# Reading a Tyrosine, a Methionine Patch and a Row of Arginines

The problem here was one of mixed chemistry. The target, a DUF1801 domain-containing protein from a Chloroflexota bacterium, offered a site that is partly greasy, partly charged and partly exposed backbone. A binder had to satisfy all three at once with a small surface.

MAKSDEVERWFAETRPPSEKAMRRVRDIIVAADRRISEYVKYGTIQFKSDAGDFANFVQVKRAGVNLMLMRGGRLKGRYPHLEGGAVKRIRIADEKEANARKAELTAMVKEWCALQTEGSSDR and MTDEEAERRRRELKRELREARARGEPRAMSDVFIRFNRLLDEIENPEVSDRVVEAYARLYAEVD set out the two chains. The first sequence is the target and the second is the starting binder, a 64-residue minibinder that became our first reference.

Predicted structure:
Amino acid sequence: MAKSDEVERWFAETRPPSEKAMRRVRDIIVAADRRISEYVKYGTIQFKSDAGDFANFVQVKRAGVNLMLMRGGRLKGRYPHLEGGAVKRIRIADEKEANARKAELTAMVKEWCALQTEGSSDR
Amino acid sequence: MTDEEAERRRRELKRELREARARGEPRAMSDVFIRFNRLLDEIENPEVSDRVVEAYARLYAEVD
């Protein structure tokens, strides 16, 4: 999916202290599945598919990257760095860690998109 | 920030969000979510932070 000018404006205006890491996490998510799109709502970057919002950044003014998955409890896969219950979070300290989490983040996105597809269609 | 103050601000933000939604004011709603995010930046107690994140997520789902 094409990157949003709205998201680029958000980065320019917000200037998060861990911007490089946050941009890397965003890039990984968007590249993971073509059904994911990005937008800005309620003061932060949102990632969504046809089933609704997958994740958004929180605590954007603190060091590190905090990605919140509002419905992350629906994920069944093993994600050792995903924490929480019905609402899940993954914390990423810097760009090196973002790269190290690429496979885990990619798997989350793909599972999310697959759950929505099987749960919502012809059945 | 103290745990009690964080909980008080969480309840106030919830009320303000619902009022802004009732008035159909998207900018006011966005301001409330921005202020939720600022509150999260100020919370050091992880149990309180988790409750505020869950409140944020529920309200987000409510208005989404």

All the structures were modelled and all the outcomes were predicted from those models; no affinity was measured, and whether any of these designs really binds is unknown.

On the target, Y42 presented an aromatic surface, M68 and M70 formed a nonpolar patch, and R62, R89 and R91 supplied positive charge. D53 sat among them as an acid, and the loop from V58 to R62 exposed backbone. The binder met this site with its second and third helices, the short loop between them, and its C-terminal end.

## Helix 2 and the V58 to R62 loop

The first mutant carried F33->V/D41->L. Both residues sat on the binder's helix 2. F33 packed on the target's Y42, while D41 packed on the target's Q59 and R62 and made a hydrogen bond to R62 through its own backbone. In comparison to the reference, the binder carrying F33->V/D41->L showed a large predicted loss of affinity. The model gave no trustworthy placement for the new side chains, so no new contacts could be read. Leucine has no charge to offer R62, and valine is smaller than phenylalanine and not aromatic; either may have contributed, and the pair cannot be separated. The reference stayed as it was.

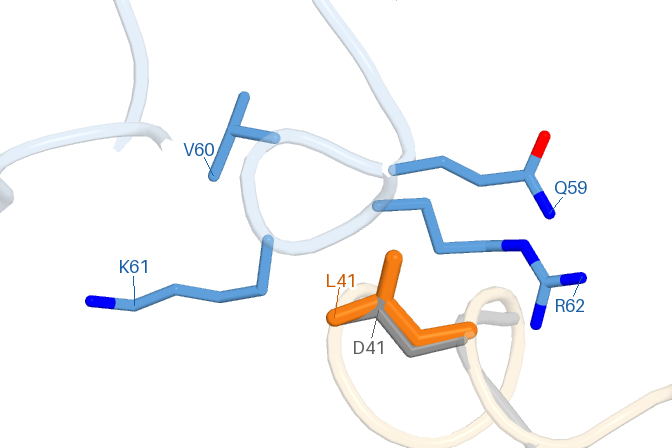
Close-up of D41->L, with the variant laid onto the earlier design's pose: the old side chain is gray, the new one orange, and the target's Q59, V60, K61 and R62 blue. Dashes in these pictures mark polar contacts in a single prediction; the text counts only contacts that most of the models share.

Next came S49->Q, on the binder's helix 3. S49 only grazed the target's Q59 and R89. With S49->Q, predicted binding held steady, and the reference was kept. Q49 made similarly light contact, now with the target's Q59 and R62. A longer polar side chain that gained no firm contact probably had little to add.

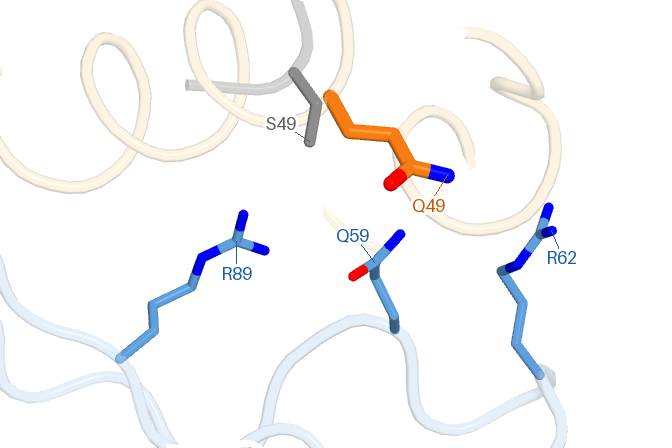
Close-up of S49->Q, with the target's Q59, R62 and R89 drawn.

## Y60 over the methionine patch

The following mutant combined I34->G/Y60->M. On helix 2, the binder's I34 packed on the target's G43. On helix 3, the binder's Y60 packed on the target's Y42, Q46, D53 and M70, with hydrogen bonds to Q46 and D53. It was I34->G/Y60->M under evaluation, and the resulting binder was predicted to be about as tight as the reference, which therefore stayed. G34 only brushed Y42 and G43, and M60 kept the packing on Y42 and M70 but lost both hydrogen bonds. Meanwhile the side chain of the binder's D41 gained hydrogen bonds to the backbone of the target's V60 and K61, which may have offset some of the loss.

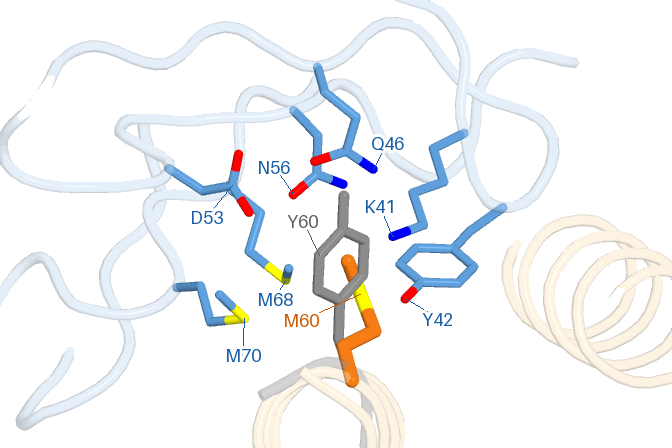
Close-up of Y60->M, with the target's K41, Y42, Q46, D53, N56, M68 and M70 drawn.

Then S30->A/Y60->M. The binder's S30, on helix 2, packed on the target's Y42; Y60 had the contacts just described. In comparison to the reference, this mutant showed essentially no change in predicted affinity, and was not carried forward. A30 still packed on Y42, and M60 again kept Y42 and M70 without the hydrogen bonds. The side chain of the binder's N37 now bonded to the backbone of Y42. Methionine can fill greasy space, but it cannot replace tyrosine's polar hydroxyl.

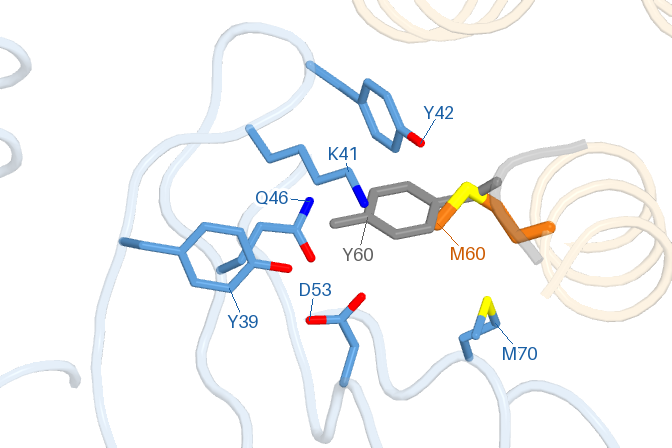
Close-up of Y60->M in the mutant that also carried S30->A, with the target's Y39, K41, Y42, Q46, D53 and M70 drawn.

Y60->F was a narrower swap, removing only the hydroxyl from that same tyrosine. With Y60->F, predicted binding held about level, and the reference did not move. F60 packed on all four of the target residues that Y60 had packed on, but without hydrogen bonds to Q46 and D53. The retained aromatic ring probably preserved much of what the position contributed.

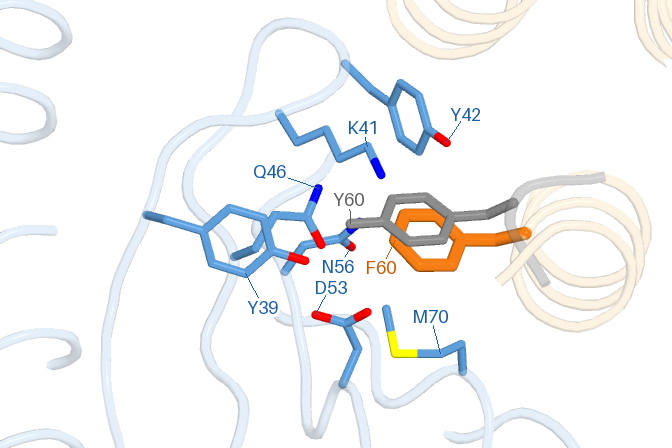
Close-up of Y60->F, with the target's Y39, K41, Y42, Q46, D53, N56 and M70 drawn.

## The C-terminal end and the acid at D53

At the binder's last residue, the swap was D64->Q. D64 lay close to the target's D53, acid beside acid. It was D64->Q under evaluation, and the resulting binder was predicted to be about as tight as the reference, so the reference remained. Q64 made a hydrogen bond to D53. Removing the like charge looks sensible, yet the predicted outcome barely registered it; losses elsewhere, including the binder's L40 packing on the target's Q59, may have balanced it.

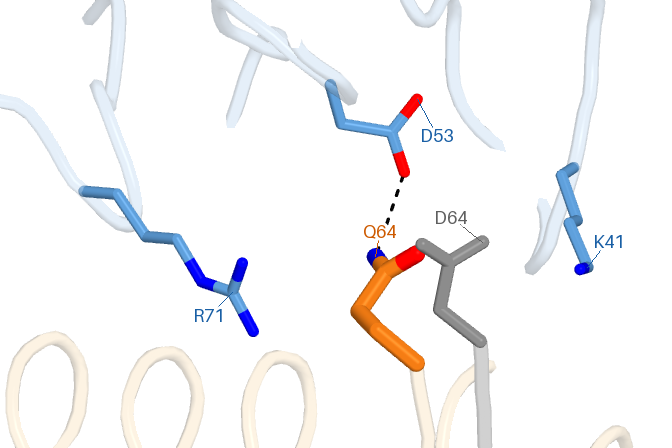
Close-up of D64->Q, with the target's K41, D53 and R71 drawn.

S49->H/Y60->R changed two helix 3 positions. In the reference, S49 grazed the target's Q59 and R89, and Y60 packed on Y42, Q46, D53 and M70 while bonding to Q46 and D53. In comparison to the reference, the binder carrying both swaps showed about the same predicted affinity, and it was set aside. H49 packed on and hydrogen-bonded to R89. R60 formed a salt bridge with D53 and still packed on Y42 and M70, but lost Q46. The opposite charge suits D53, though here it came at the price of the aromatic ring.

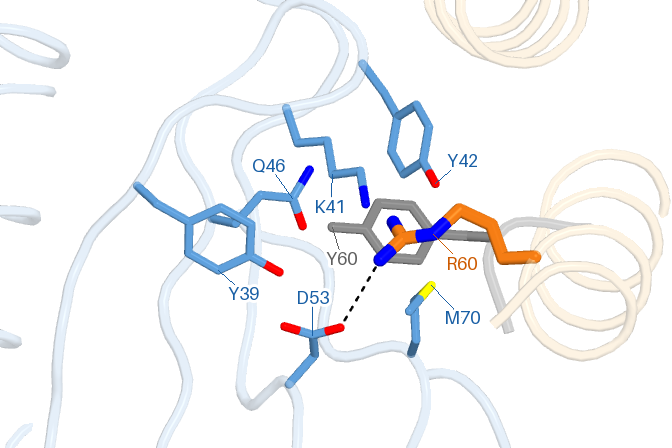
Close-up of Y60->R, with the target's Y39, K41, Y42, Q46, D53 and M70 drawn.

## Helix 2 against Y42

S30->A now stood alone. The binder's S30 packed on the target's Y42. With S30->A, predicted binding improved by a large margin, and this mutant became the new reference. A30 packed on Y42 just as the serine had. A nonpolar methyl group may suit an aromatic surface better than a hydroxyl, but the contacts do not account for so large a gain: the new bond from N37 to the backbone of Y42 had also appeared in mutants that merely held level. Set beside the earlier S30->A/Y60->M mutant, the result also suggests that Y60->M carried a cost that the alanine had masked.

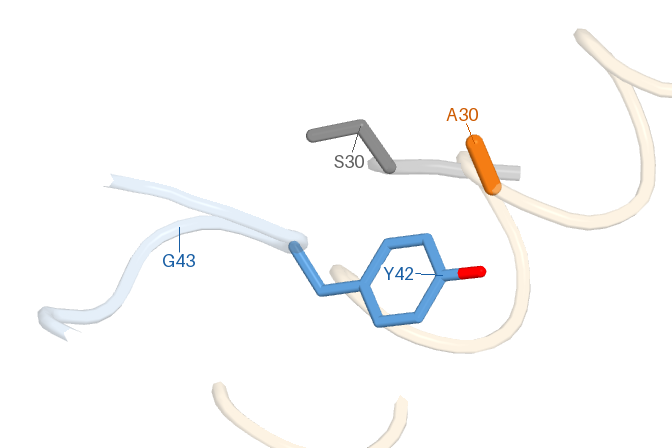
Close-up of S30->A, with the target's Y42 and G43 drawn.

On this new reference came D41->T/V53->S. The binder's D41 packed on the target's Q59 and K61, and its side chain bonded to the backbone of V60 and K61, while its own backbone bonded to R62. V53, on helix 3, packed on M68 and R89. It was D41->T/V53->S under evaluation, and the resulting binder was predicted to be far looser than the reference, which was kept. T41 only skimmed Q59, V60 and R62; S53 gained a hydrogen bond to R89 but no longer packed on M68. Threonine lacks the negative charge that suits a neighborhood containing K61 and R62, a likely part of the loss, although V53->S came with it.

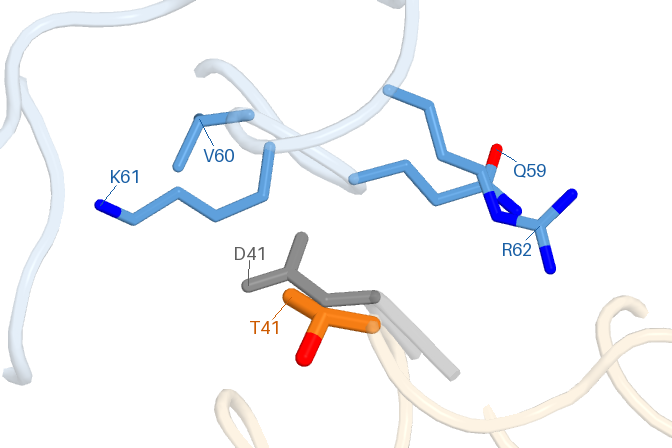
Close-up of D41->T, with the target's Q59, V60, K61 and R62 drawn.

F33->Q/D64->W followed. F33 packed on the target's Y42, and D64 still sat near the acid D53. In comparison to the reference, this mutant showed a large predicted loss of affinity and was dropped. Neither new side chain could be placed with confidence. Glutamine gives up an aromatic, nonpolar group facing Y42, which may have hurt, but the tryptophan arrived at the same time and may share the blame.

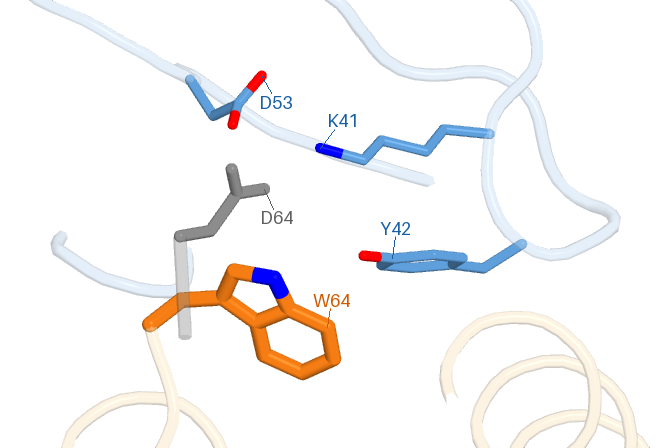
Close-up of D64->W, with the variant laid onto the earlier design's pose and the target's K41, Y42 and D53 drawn.

## The arginines and the far end of the binder

I43->D/D50->V touched the loop between the helices and the helix after it. The binder's I43 used its backbone to bond to the target's Q59. D50 made salt bridges with the target's R89 and R91. With I43->D/D50->V, predicted binding weakened greatly, and the reference stayed. No dependable contacts could be drawn for the mutant. Valine cannot pair with an arginine, so the lost charge at position 50 is a plausible contributor, though not one isolated from I43->D.

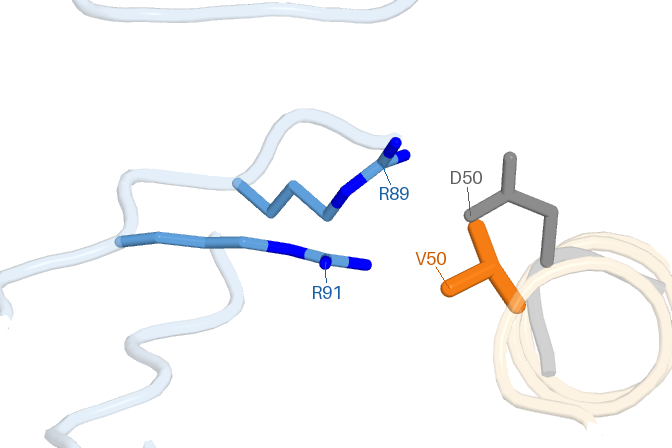
Close-up of D50->V, with the target's R89 and R91 drawn.

Another pair was I34->G/D64->Q. In this reference the binder's I34 packed on the target's Y42, and D64 lay near D53. It was this pair under evaluation, and the resulting binder was predicted to be far looser than the reference; it was not carried forward. The whole pose shifted. G34 just grazed Y42, Q64 just grazed R71, and the binder's L40 lost its packing on V58. Glycine has no side chain to cover the tyrosine, which may have loosened this end of helix 2, but the swaps came together.

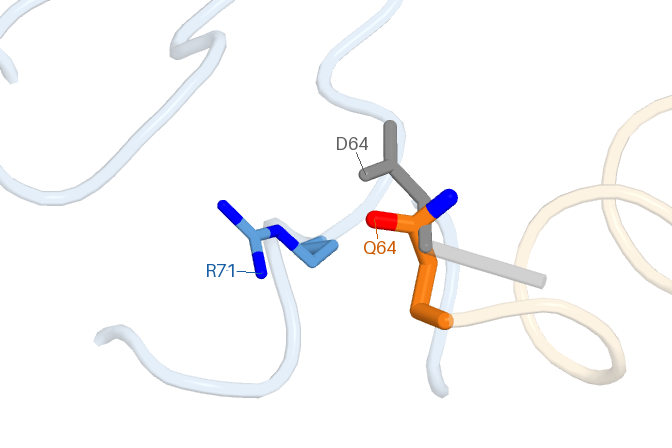
Close-up of D64->Q, with the old binder laid onto the new pose and the target's R71 drawn.

D64->Y was tried by itself, replacing the acid near the target's D53 with a large aromatic. In comparison to the reference, the binder carrying D64->Y showed a large predicted loss of affinity, so the reference held its place. Y64 packed on and hydrogen-bonded to Y42, which looks favorable on paper. Elsewhere, the backbone bond from the binder's I43 to Q59 and the bond from S49 to R89 disappeared. The contacts alone do not explain the size of the drop.

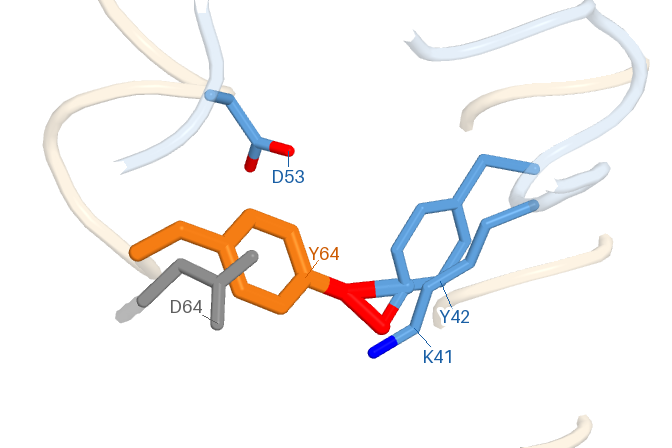
Close-up of D64->Y, with the target's K41, Y42 and D53 drawn.

I34->V/D64->F paired a small trim with another aromatic. I34 packed on the target's Y42; D64 was close to D53. With I34->V/D64->F, predicted binding weakened greatly, and the reference was unchanged. Both V34 and F64 packed on Y42, yet L40 lost its packing on V58 and its backbone bond to Q59. Extra contact with Y42 evidently did not guarantee a better prediction; which swap did the damage remains open.

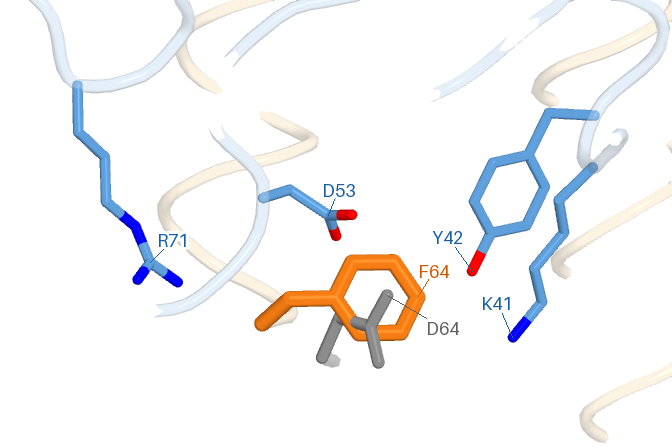
Close-up of D64->F, with the target's K41, Y42, D53 and R71 drawn.

## The acidic edge facing R62 and R91

E44->D/P46->D sat where the interhelical loop runs into helix 3. The binder's E44 only grazed the target's R62, and P46 had no steady contact. It was E44->D/P46->D under evaluation, and the resulting binder was predicted to be tighter than the reference, and so replaced it. D44 formed a salt bridge with R62, and D46 formed one with R91. Matching negative to positive charge is the likely reason, though the share owed to each swap is unknown.

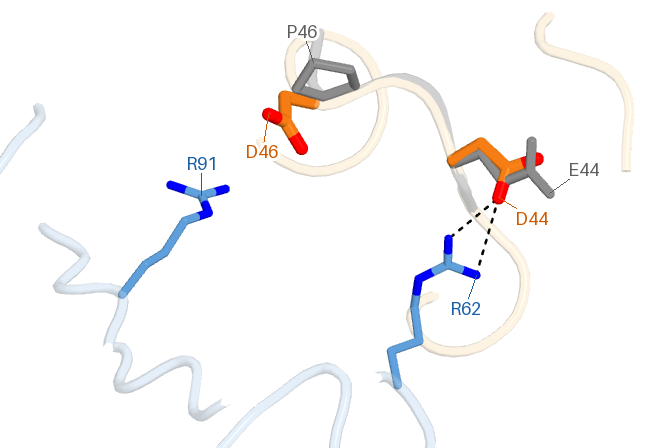
Close-up of P46->D and E44->D, with the target's R62 and R91 drawn.

## Y42 and the strand behind it

On that reference, I34->D was made alone. The binder's I34 packed on the target's Y42. In comparison to the reference, the mutant showed a large predicted loss of affinity and went no further. D34 only skimmed Y42 and G43. A charged side chain is a poor substitute for a nonpolar one against an aromatic surface, and that probably outweighed the packing A57 gained on M68 and V87.

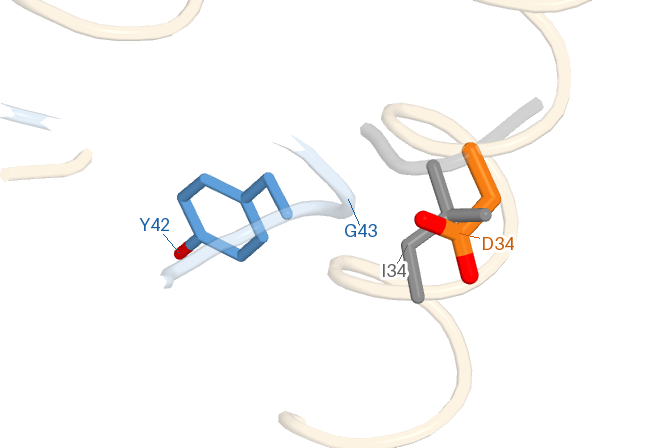
Close-up of I34->D, with the target's Y42 and G43 drawn.

I34->Y/Y56->E changed both helices. I34 packed on Y42, and the binder's Y56 packed on the target's M70. With I34->Y/Y56->E, predicted binding weakened greatly, and the reference stood. Y34 packed on Y42 and G43, but E56 held no steady contact, and Y60 lost its bonds to K41 and D53. Putting a charge where an aromatic had covered a methionine may be the larger fault, but the two swaps were not separated.

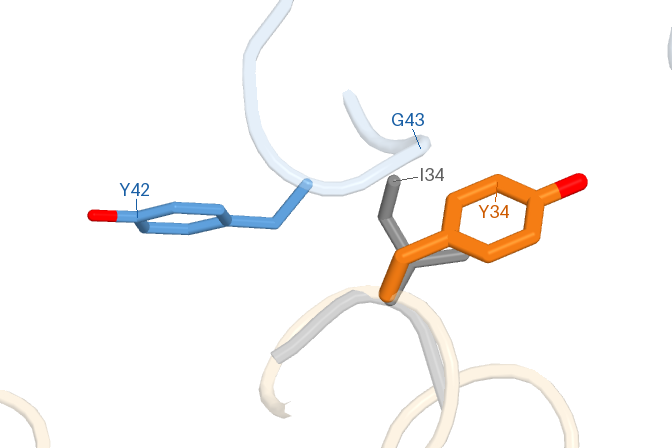
Close-up of I34->Y, with the target's Y42 and G43 drawn.

N37->M/D64->H came next. The side chain of the binder's N37 bonded to the backbone of the target's Y42. D64 now made a salt bridge with K41 while still lying near D53. It was N37->M/D64->H under evaluation, and the resulting binder was predicted to be tighter than the reference, and it became the new one. M37 packed on T44 and V58, and H64 hydrogen-bonded to Y42. Added nonpolar packing from the methionine may have helped, but the histidine could have contributed too.

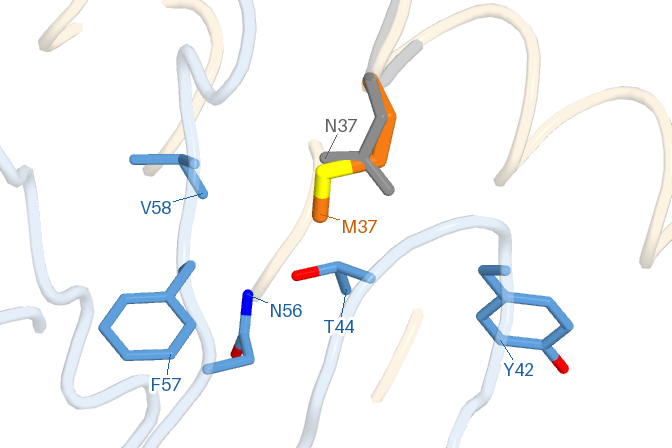
Close-up of N37->M, with the target's Y42, T44, N56, F57 and V58 drawn.

That mutant was the overall best, predicted to bind far better than the starting design. It carried S30->A, N37->M, E44->D, P46->D and D64->H.

Final binder: MTDEEAERRRRELKRELREARARGEPRAMADVFIRFMRLLDEIDNDEVSDRVVEAYARLYAEVH

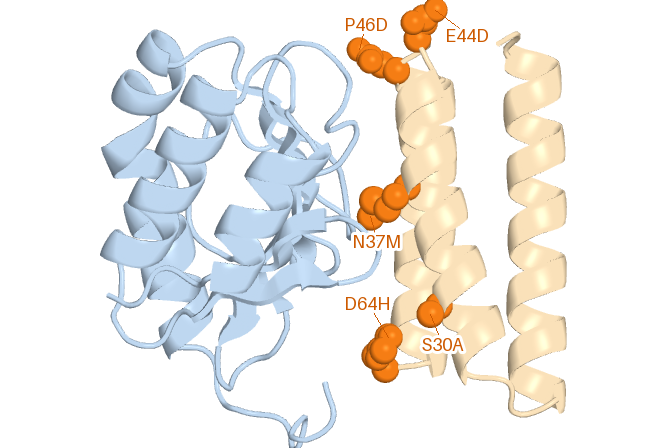
The whole final complex, with the target pale blue, the binder pale orange, and the side chains that differ from the start shown as orange spheres.

## What this target wants from a binder

Against the target's Y42, the predictions favored a nonpolar face on helix 2: alanine at 30, phenylalanine at 33 and isoleucine at 34. S30->A was the clearest single gain. At 34, aspartate alone was predicted to be much worse; glycine, valine and tyrosine were tried only in pairs, and one glycine pair held level on the starting design. Both swaps at 33 fell in losing pairs, so phenylalanine is favored there with less certainty. Methionine at 37 appeared in a winning pair and packed on T44 and V58.

Along the basic edge, the predictions favored acids: aspartate at 41 near K61 and R62, at 44 for R62, at 46 for R91, and at 50 for R89. Replacing 41 or 50 with a neutral residue coincided with large predicted losses, always alongside another swap. Position 49 tolerated glutamine, and tolerated histidine in a pair.

Over M70, an aromatic at 60 looked sound. Phenylalanine held level, while methionine appeared to cancel the gain from S30->A. The glutamate at 56 came in a losing pair, which is a caution rather than a proof.

At 64, bulky aromatics are best avoided: tyrosine alone was predicted to be much worse, and phenylalanine and tryptophan appeared in losing pairs. Histidine sat in a winning pair, and glutamine alone was neutral. More contact with Y42 was therefore not enough by itself. What the predictions favored was a match of character across the whole site: nonpolar groups on Y42 and the methionines, acids facing the arginines, and nothing oversized at the binder's C-terminal end.